Mutations in a minibinder against diaminopimelate epimerase

The target was diaminopimelate epimerase from Bacillaceae.

Target sequence: MQDYKFKFFISRVEELESANGITEKTAFVDTRILYGEQEIYKGSIRVRFNDHGTFPNPADIMAAVSQKSLRQLLAAEAKRYVKPQRRWL

Starting binder sequence: NNNKGRTPKEQKEDAQIVRNLVKSLKKYGKDPKKNRGKIRLILKRLKKMASYSSSILRLIKKLEGQLGPDEKEAKRLLKKLIREVEAQ

Co-folded model of the target and the binder:
């Protein structure tokens, strides 16, 4: 069974100085990826966000996992985790 | 009041965020001294999301003050806070 579990915790949020009226922030997301009982990744993934979008850092995702399908899944899950929290961060 | 003007979908998302924060609070609350920083971040987010009673806000403030100096009191306040948040 190929069943990945993602565990996320936003450990820090940094604010970028406003440019042209757009406030942008970076969530530093502590991330664990489990396959069964095995931890295949533990690290921090940056997720940039503003009122209009949520953008996991491509370089951090590429460094975390090598398989393309898992990279796509990780990006989707990190975005899903951060996006609804944006107004509280 | 953070629920004003929010759709049913957004309300469900907020409830899930609170459930996840409470789950993390239970996890890190097993060792409040070790996890003080993470607990403070969770409390900050709960305060921002608050449509909470003044009772819950007072508990959060007390807990923030006890996380360093009194681990036993911090654990007691964490259990009480979790119960009150879950009861809403």
């Amino acid at each position: 069974m190929q069943d990945y579990k993602f565990k996320f915790f936003i450990s820090r949020v940094e604010e970028l100085e406003s440019a042209n009226g757009i406030t942008e922030k970076t969530a530093f997301v502590d991330t664990r990826i489990l396959y069964g009982e095995q931890e295949i990744y533990k690290g921090s993934i940056r997720v940039r966000f503003n009122d209009h979008g949520t953008f996991p850092n491509p370089a951090d995702i590429m460094a975390a996992v090598s398989q393309k399908s898992l990279r796509q899944l990780l990006a989707a899950e990190a975005k899903r985790y951060v996006k609804p929290q944006r107004r509280w961060l | 009041n953070n629920n004003k003007g929010r759709t049913p979908k957004e309300q469900k998302e907020d409830a899930q965020i609170v459930r996840n924060l409470v789950k993390s609070l239970k996890k890190y609350g097993k060792d409040p001294k070790k996890n003080r920083g993470k607990i403070r971040l969770i409390l900050k987010r709960l305060k921002k999301m608050a449509s909470y009673s003044s009772s819950i806000l007072r508990l959060i403030k007390k807990l923030e003050g006890q996380l360093g100096p009194d681990e036993k009191e911090a654990k007691r306040l964490l259990k009480k806070l979790i119960r009150e948040v879950e009861a809403q």

All structures and binding outcomes described here were computed, and none was measured.

The first variant combined N2L and I17H. In the starting binder, the loop residue Asn2 rested against the target's Trp88, while Ile17 in helix 1 lay over the target's Pro84 and Gln85. The pair gave a poorer predicted binder, and the starting design remained the incumbent. Leu2 still met Trp88, but His17 left Pro84 to sit against Gln85 and Trp88. Losing aliphatic packing on the proline ring may have mattered, although the two mutations were not separated.

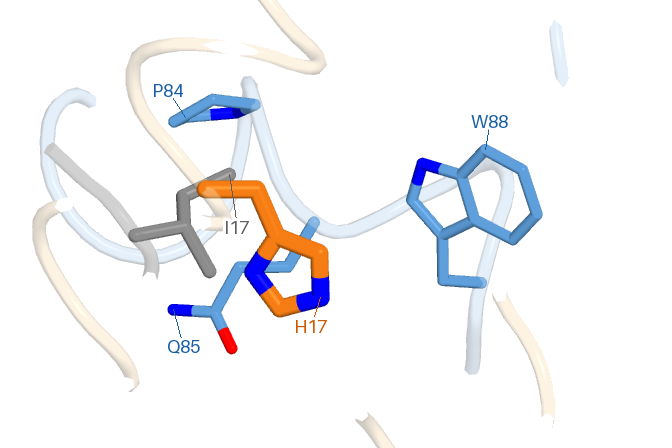
I17H is shown with the old side chain in gray, the new one in orange, and the target's Pro84, Gln85 and Trp88 in blue. In every panel, a dashed line is a polar contact in that particular model; the text goes by what most predictions agree on, which may be fewer bonds.

I17R changed that same isoleucine over the target's Pro84 and Gln85, this time alone. Predicted affinity decreased sharply, and the mutation was dropped. The binder could no longer be placed reliably on the target. A long, charged arginine was probably a poor substitute for a compact hydrophobic side chain against proline.

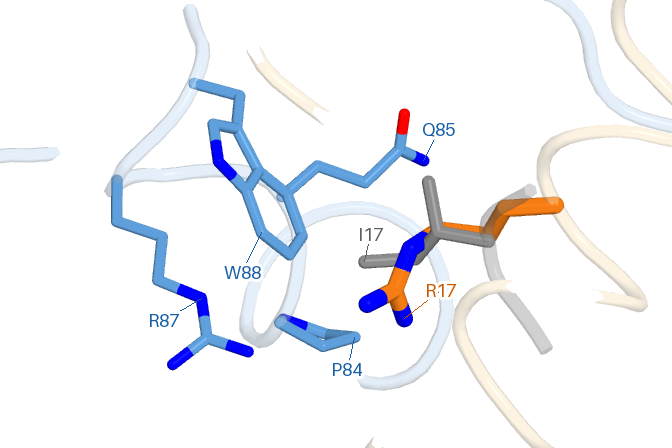
I17R is shown near the target's Pro84, Gln85, Arg87 and Trp88.

Farther along binder helix 1, Y28H replaced a tyrosine that leaned on the target's Phe9, a strand residue. The predicted effect was negative, so the tyrosine stayed. His28 made no consistent contact with the target, which suggested that the smaller, more polar imidazole covered the phenylalanine less well.

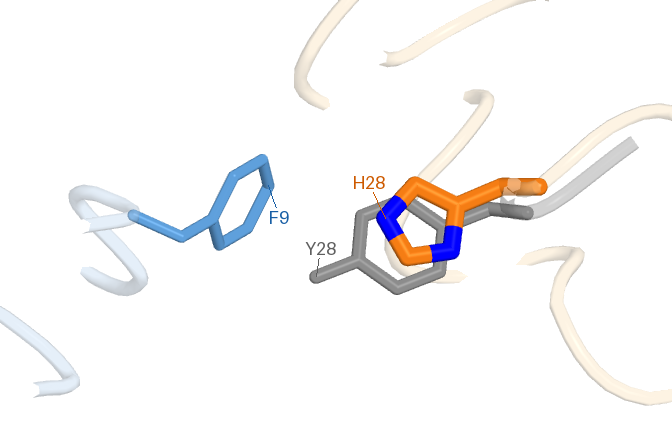
Y28H is shown beside the target's Phe9.

In binder helix 2, R45M replaced an arginine that lay against the target's Ile10 and hydrogen-bonded to its backbone. The mutation was computed to be favorable, and this variant became the incumbent. Met45 gave up Ile10 and settled against the target's Gln85, Trp88 and Leu89. Elsewhere, the binder's Ser24 reached the target's Phe9, and the binder's Lys38 met the target's Ser11 and formed a salt bridge with its Asp30. Fitting a flexible, nonpolar side chain beside tryptophan and leucine, together with these adjustments, apparently outweighed the lost hydrogen bond.

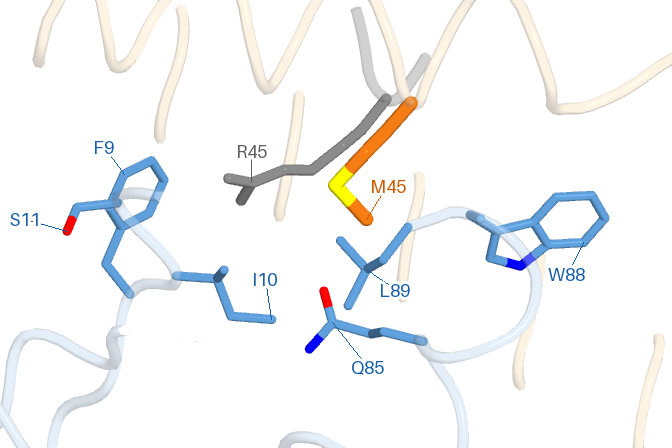
R45M is shown among the target's Phe9, Ile10, Ser11, Gln85, Trp88 and Leu89.

D14L and M49Q came together, altering Asp14 in helix 1 and Met49 in helix 2 of the binder, both of which touched the target's Trp88. The combination was predicted to be severely damaging and was discarded. No trustworthy model of the complex emerged. Glutamine may have been too polar for that side of the indole, or leucine a poor stand-in for aspartate, but the variant could not distinguish these possibilities.

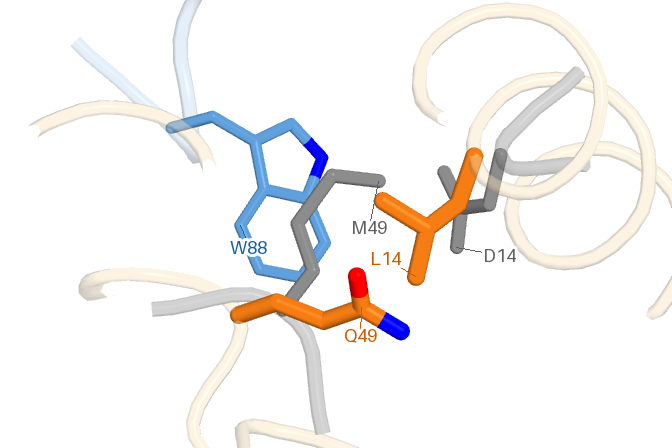
M49Q and D14L are shown around the target's Trp88.

The next variant put tryptophans into binder helix 2 through I42W and K48W. Ile42 had contacted the target's Phe9, while Lys48 had lain along the target's Trp88, near the like charge of its Lys25. This was a far poorer predicted binder, and the incumbent stood. With no dependable bound arrangement to inspect, crowding by one or both indoles was only a plausible guess.

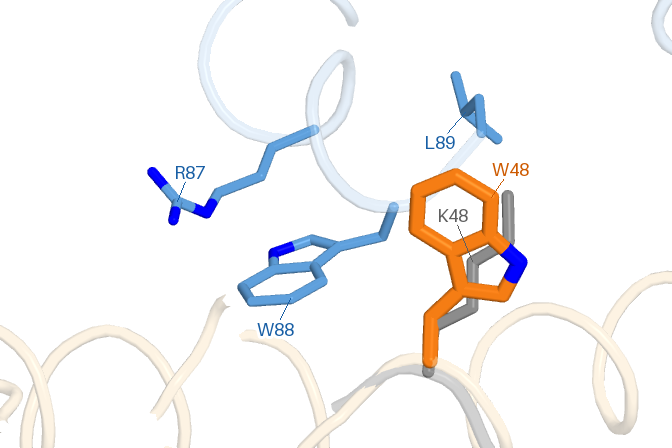
K48W is shown with the target's Arg87, Trp88 and Leu89, with the variant superimposed on the earlier design's pose.

R6F was paired with Y28V. The binder's loop residue Arg6 sat against the target's Arg87 despite their shared positive charge, and the binder's Tyr28 covered the target's Phe9. The predicted effect was strongly negative, and neither mutation was kept. Phe6 found no stable partner. Val28 still touched Phe9, but the binder's Ile42 lost that contact, and its Asn2 and Leu41 came away from the target's Trp88 and Ser11, respectively. Packing seemed to have loosened across the interface, and either mutation could have been responsible.

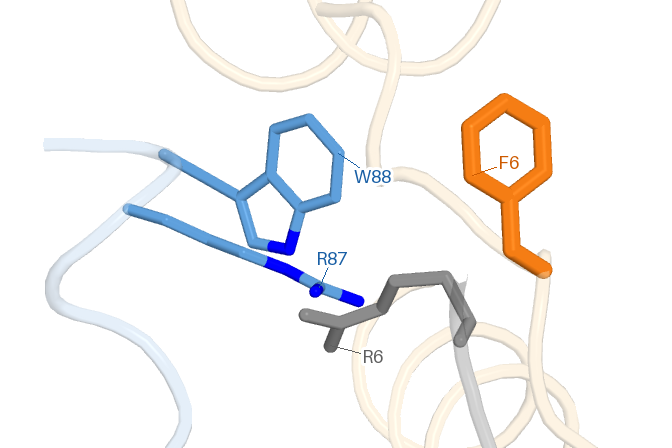
R6F is shown with the target's Arg87 and Trp88.

L67V shortened a binder loop residue that had no regular contact with the target. Predicted affinity was essentially unchanged, and the incumbent kept its leucine. Val67 also stayed out of the interface, which probably explained the indifference.

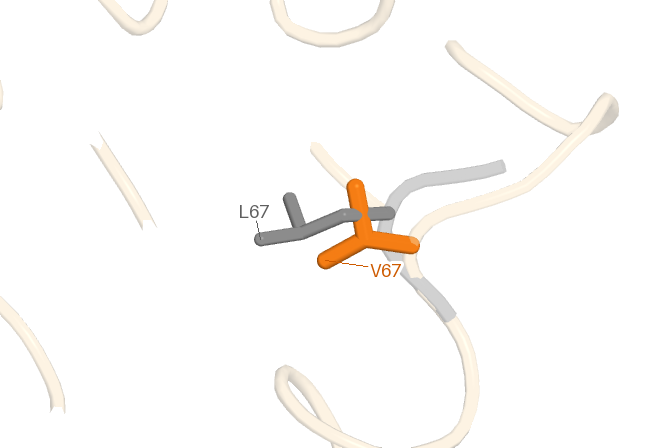
L67V is shown with no target residue near enough to be drawn.

Y28F and E71D were made together, removing the hydroxyl from the binder's tyrosine on the target's Phe9 and shortening a binder loop glutamate outside the interface. Predicted affinity increased, and both mutations joined R45M in the incumbent. Phe28 kept the contact with Phe9. The binder's Asp14 gained a hydrogen bond to the target's Trp88, while the binder's Asn2 lost touch with that ring. A plain phenyl ring may have suited the nonpolar Phe9 better, and Asp71 still made no steady contact, but neither mutation was tested alone.

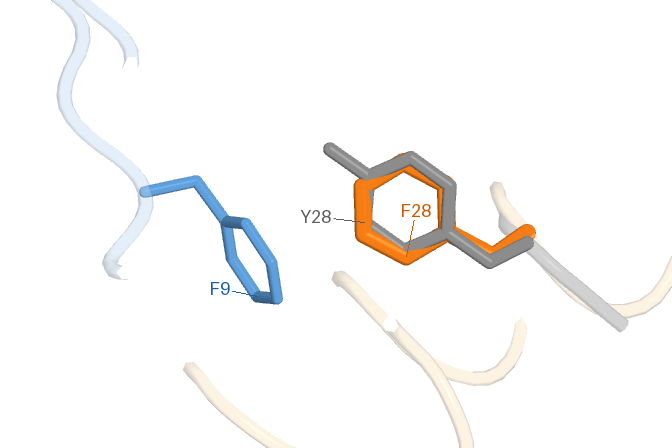
Y28F is shown next to the target's Phe9.

E13W and M45L followed. In the incumbent, Glu13 of helix 1 touched the target's Pro84, and Met45 lay among the target's Gln85, Trp88 and Leu89. The pair was computed to be highly unfavorable and was set aside. The modelled complex was too uncertain to yield contacts. Branched leucine might not have fitted where methionine did, but the bulky tryptophan could equally have caused the loss.

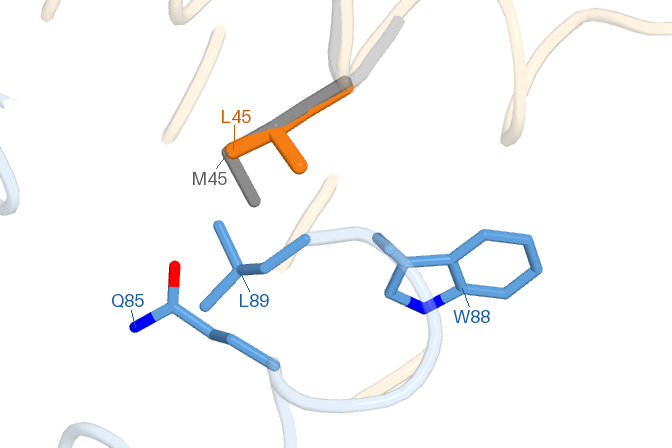
M45L is shown with the target's Gln85, Trp88 and Leu89, with the variant overlaid on the earlier design's pose.

F28H put histidine in place of the binder's phenylalanine against the target's Phe9. Predicted affinity decreased steeply, and Phe28 was retained. This time the binder had no reliable position on the target at all. Histidine had now fared worse than both tyrosine and phenylalanine, implying that the site needed a substantial hydrophobic surface and that aromaticity alone was insufficient.

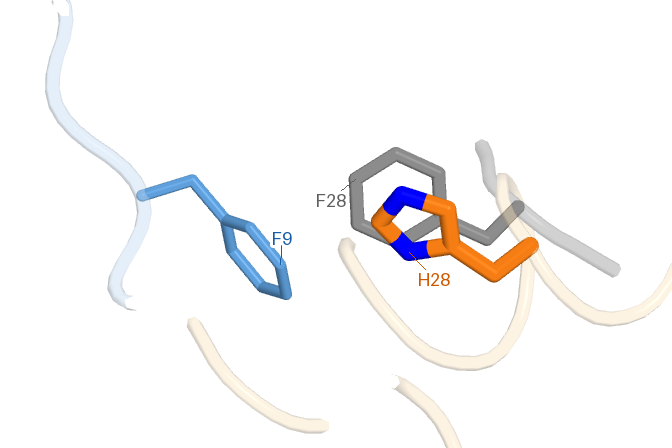
F28H is shown with the target's Phe9.

K38R and L41K changed the part of binder helix 2 facing the target's strands. Lys38 had touched the target's Phe9 and paired with its Asp30, while Leu41 had rested on the target's Ile10, Ser11 and Arg12. The result was a much poorer predicted binder, which was not carried forward. No convincing bound structure was obtained. Lysine at position 41 would have replaced hydrophobic packing with a positive charge near Arg12, a plausible penalty, though the larger arginine at position 38 may also have contributed.

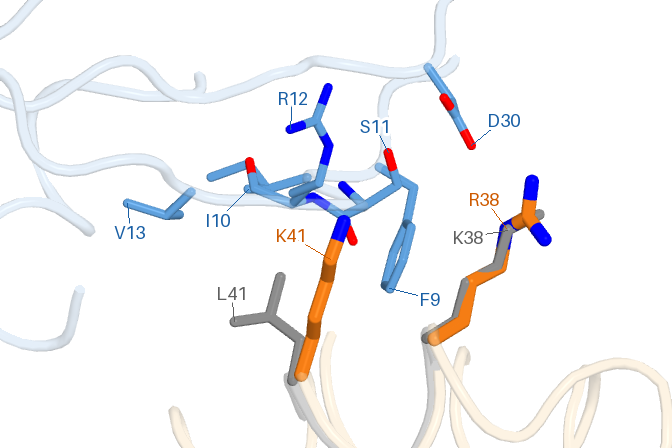
L41K and K38R are shown with the target's Phe9, Ile10, Ser11, Arg12, Val13 and Asp30, with the variant placed on the earlier design's pose.

Y52E in binder helix 2 came with E64A in helix 3, and neither original residue had a persistent contact with the target. The combination was predicted to be advantageous, and both mutations entered the incumbent. Glu52 formed a salt bridge with the target's Arg87 and lay against its Trp88, whereas Ala64 stayed clear of the interface. The binder's Lys48 switched its hydrogen bond from the backbone of the target's Leu89 to that of Arg87 and was no longer close to the target's Lys25. These local changes offered a possible explanation, although a contribution from Ala64, which generally favors helices, could not be excluded.

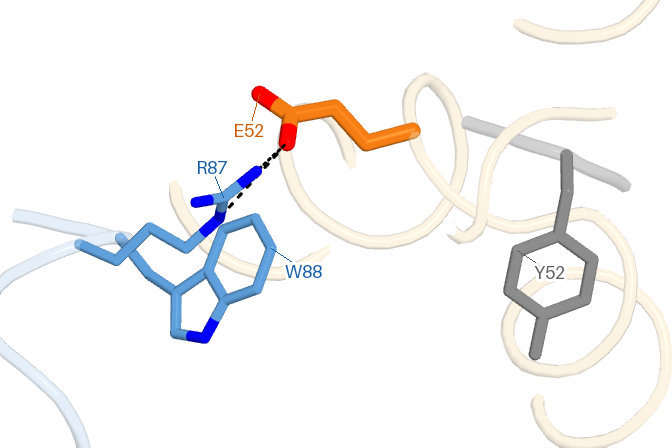
Y52E is shown with the target's Arg87 and Trp88, with the old binder superimposed on the new pose.

K33E and K79E reversed the charges of binder lysines in a loop and in helix 4, neither of which engaged the target. The predicted effect was neutral, leaving the incumbent in place. The glutamates found no target partners either, so charge at these positions seemed to matter little.

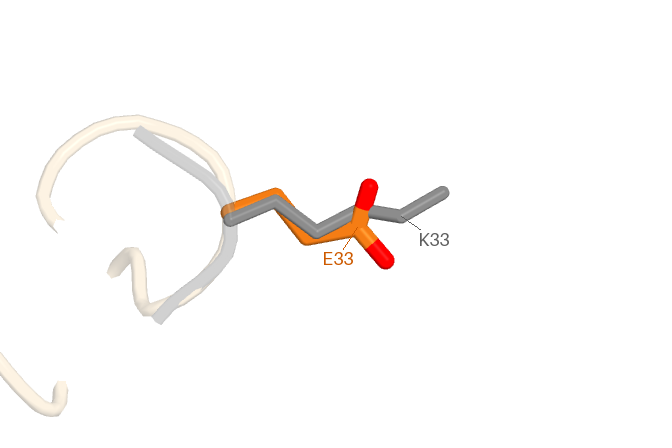
K33E is shown without target residues, since none lay close enough.

M49V placed a shorter, branched side chain where the binder's Met49 met the target's Trp88. It was computed to be unfavorable, and methionine stayed. Val49 still touched Trp88, as did the binder's Ile17 and Val18 now, but its Glu52 lost contact with the ring. The binder's Asp14 traded its hydrogen bond to Trp88 for a salt bridge with the target's Arg87. Methionine's reach probably helped seat the indole among its neighbors, and the new contacts did not appear to compensate.

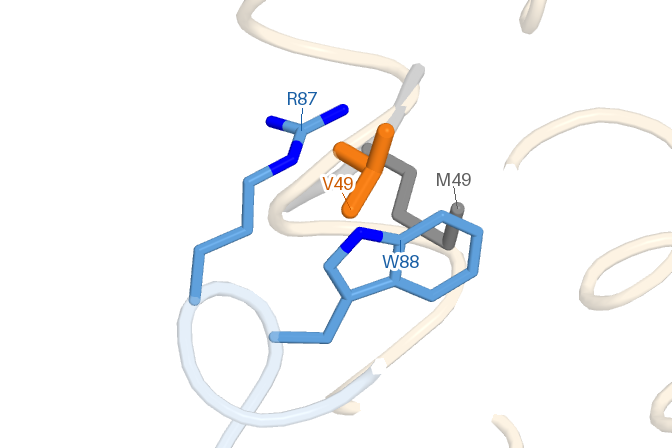
M49V is shown beside the target's Arg87 and Trp88.

L41N introduced an amide in place of the binder leucine that lay across the target's Ile10 and Arg12. Predicted affinity decreased, so the incumbent was unchanged. Asn41 hydrogen-bonded to the backbone of the target's Ser11 but did not reproduce the leucine's packing. The binder's Lys38 also left Ser11, and its Lys48 lost the bond to the target's Arg87 backbone. The new hydrogen bond probably did not repay the cost of desolvating an amide and giving up hydrophobic contact.

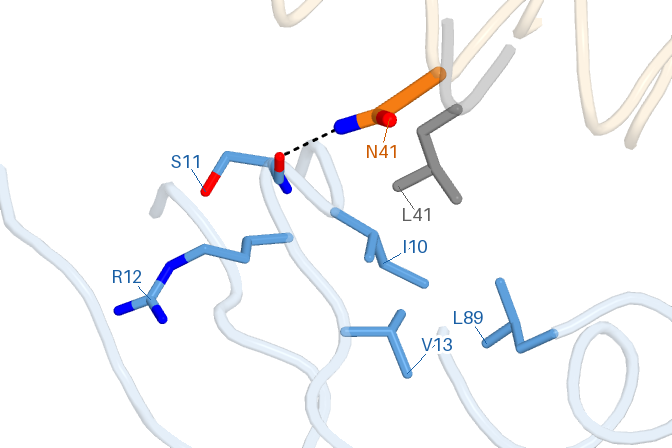
L41N is shown among the target's Ile10, Ser11, Arg12, Val13 and Leu89.

E52A trimmed the binder glutamate that paired with the target's Arg87 and touched its Trp88. The mutation was predicted to be tolerated, with no clear gain, and Glu52 remained. Ala52 still contacted Trp88, although the salt bridge was gone, as was the hydrogen bond from the binder's Lys48 to the Arg87 backbone. Those polar contacts therefore seemed dispensable. The earlier gain from Y52E with E64A may have owed more to removing tyrosine, to contact with Trp88, or to Ala64.

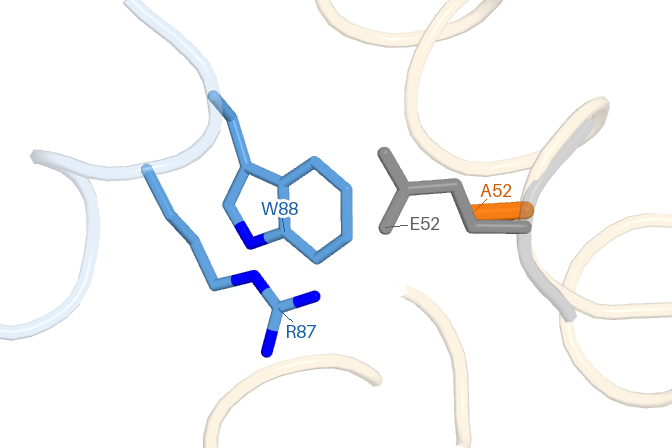
E52A is shown near the target's Arg87 and Trp88.

S24E lengthened and charged a serine in binder helix 1 that touched the target's Phe9. Predicted affinity stayed about the same, and the serine was kept. Glu24 maintained the contact, perhaps using its methylene groups while leaving the carboxylate exposed to solvent.

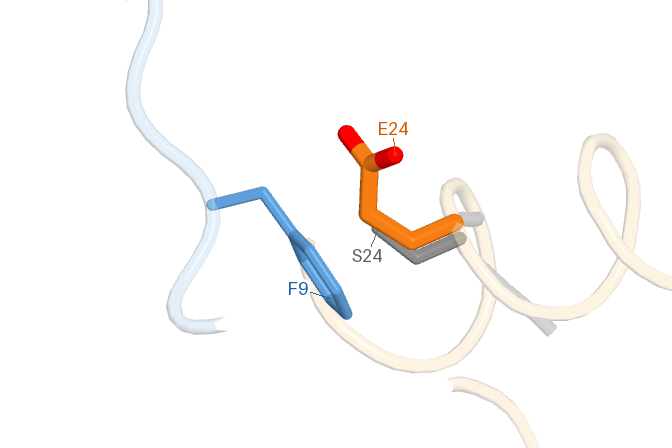
S24E is shown alongside the target's Phe9.

The best design overall carried Y28F, R45M, Y52E, E64A and E71D. It was a far better predicted binder than the starting design, and its interface was modelled with confidence.

Final binder sequence: NNNKGRTPKEQKEDAQIVRNLVKSLKKFGKDPKKNRGKIRLILKMLKKMASESSSILRLIKKLAGQLGPDDKEAKRLLKKLIREVEAQ

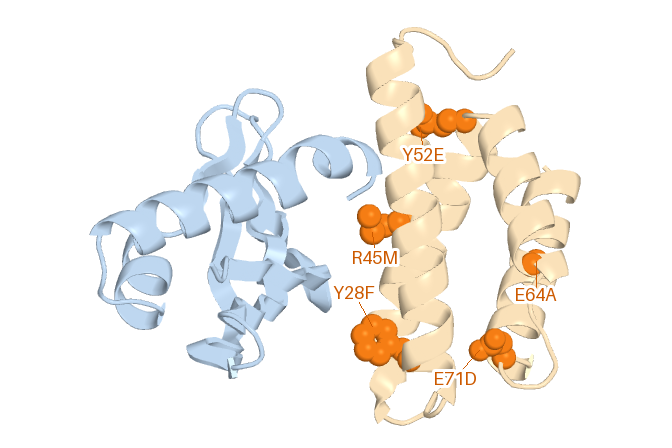
The whole final complex is shown with the target in pale blue, the binder in pale orange, and the side chains that differ from the start as orange spheres.

Taken together, the predictions favored a binder that covered two patches of the target with well-fitted, mostly nonpolar side chains. At the patch from the target's Pro84 to Leu89, they preferred methionine over arginine at binder position 45 and over valine at position 49, both against Trp88, and isoleucine over arginine at position 17, against Pro84 and Gln85. The binder's Asp14 and Lys48 completed the surroundings of Trp88 with packing and hydrogen bonds, though neither was mutated alone. At the strand from the target's Phe9 to Arg12, the predictions favored a hydrophobic aromatic ring at binder position 28, phenylalanine in the best design, and leucine at position 41. The binder's Ile42 and Lys38 added cover for Phe9, with the lysine also pairing with the target's Asp30.

Binder position 52 accepted glutamate or alanine, position 24 accepted serine or glutamate, and the mutations at positions 33, 67 and 79 made little predicted difference. The predictions argued against polar or charged replacements at positions 17, 28 and 41, even one that offered a new hydrogen bond, and against shortening Met49 to valine. Large aromatics at binder positions 6, 13, 42 and 48 also looked risky, though that evidence came only from paired mutations.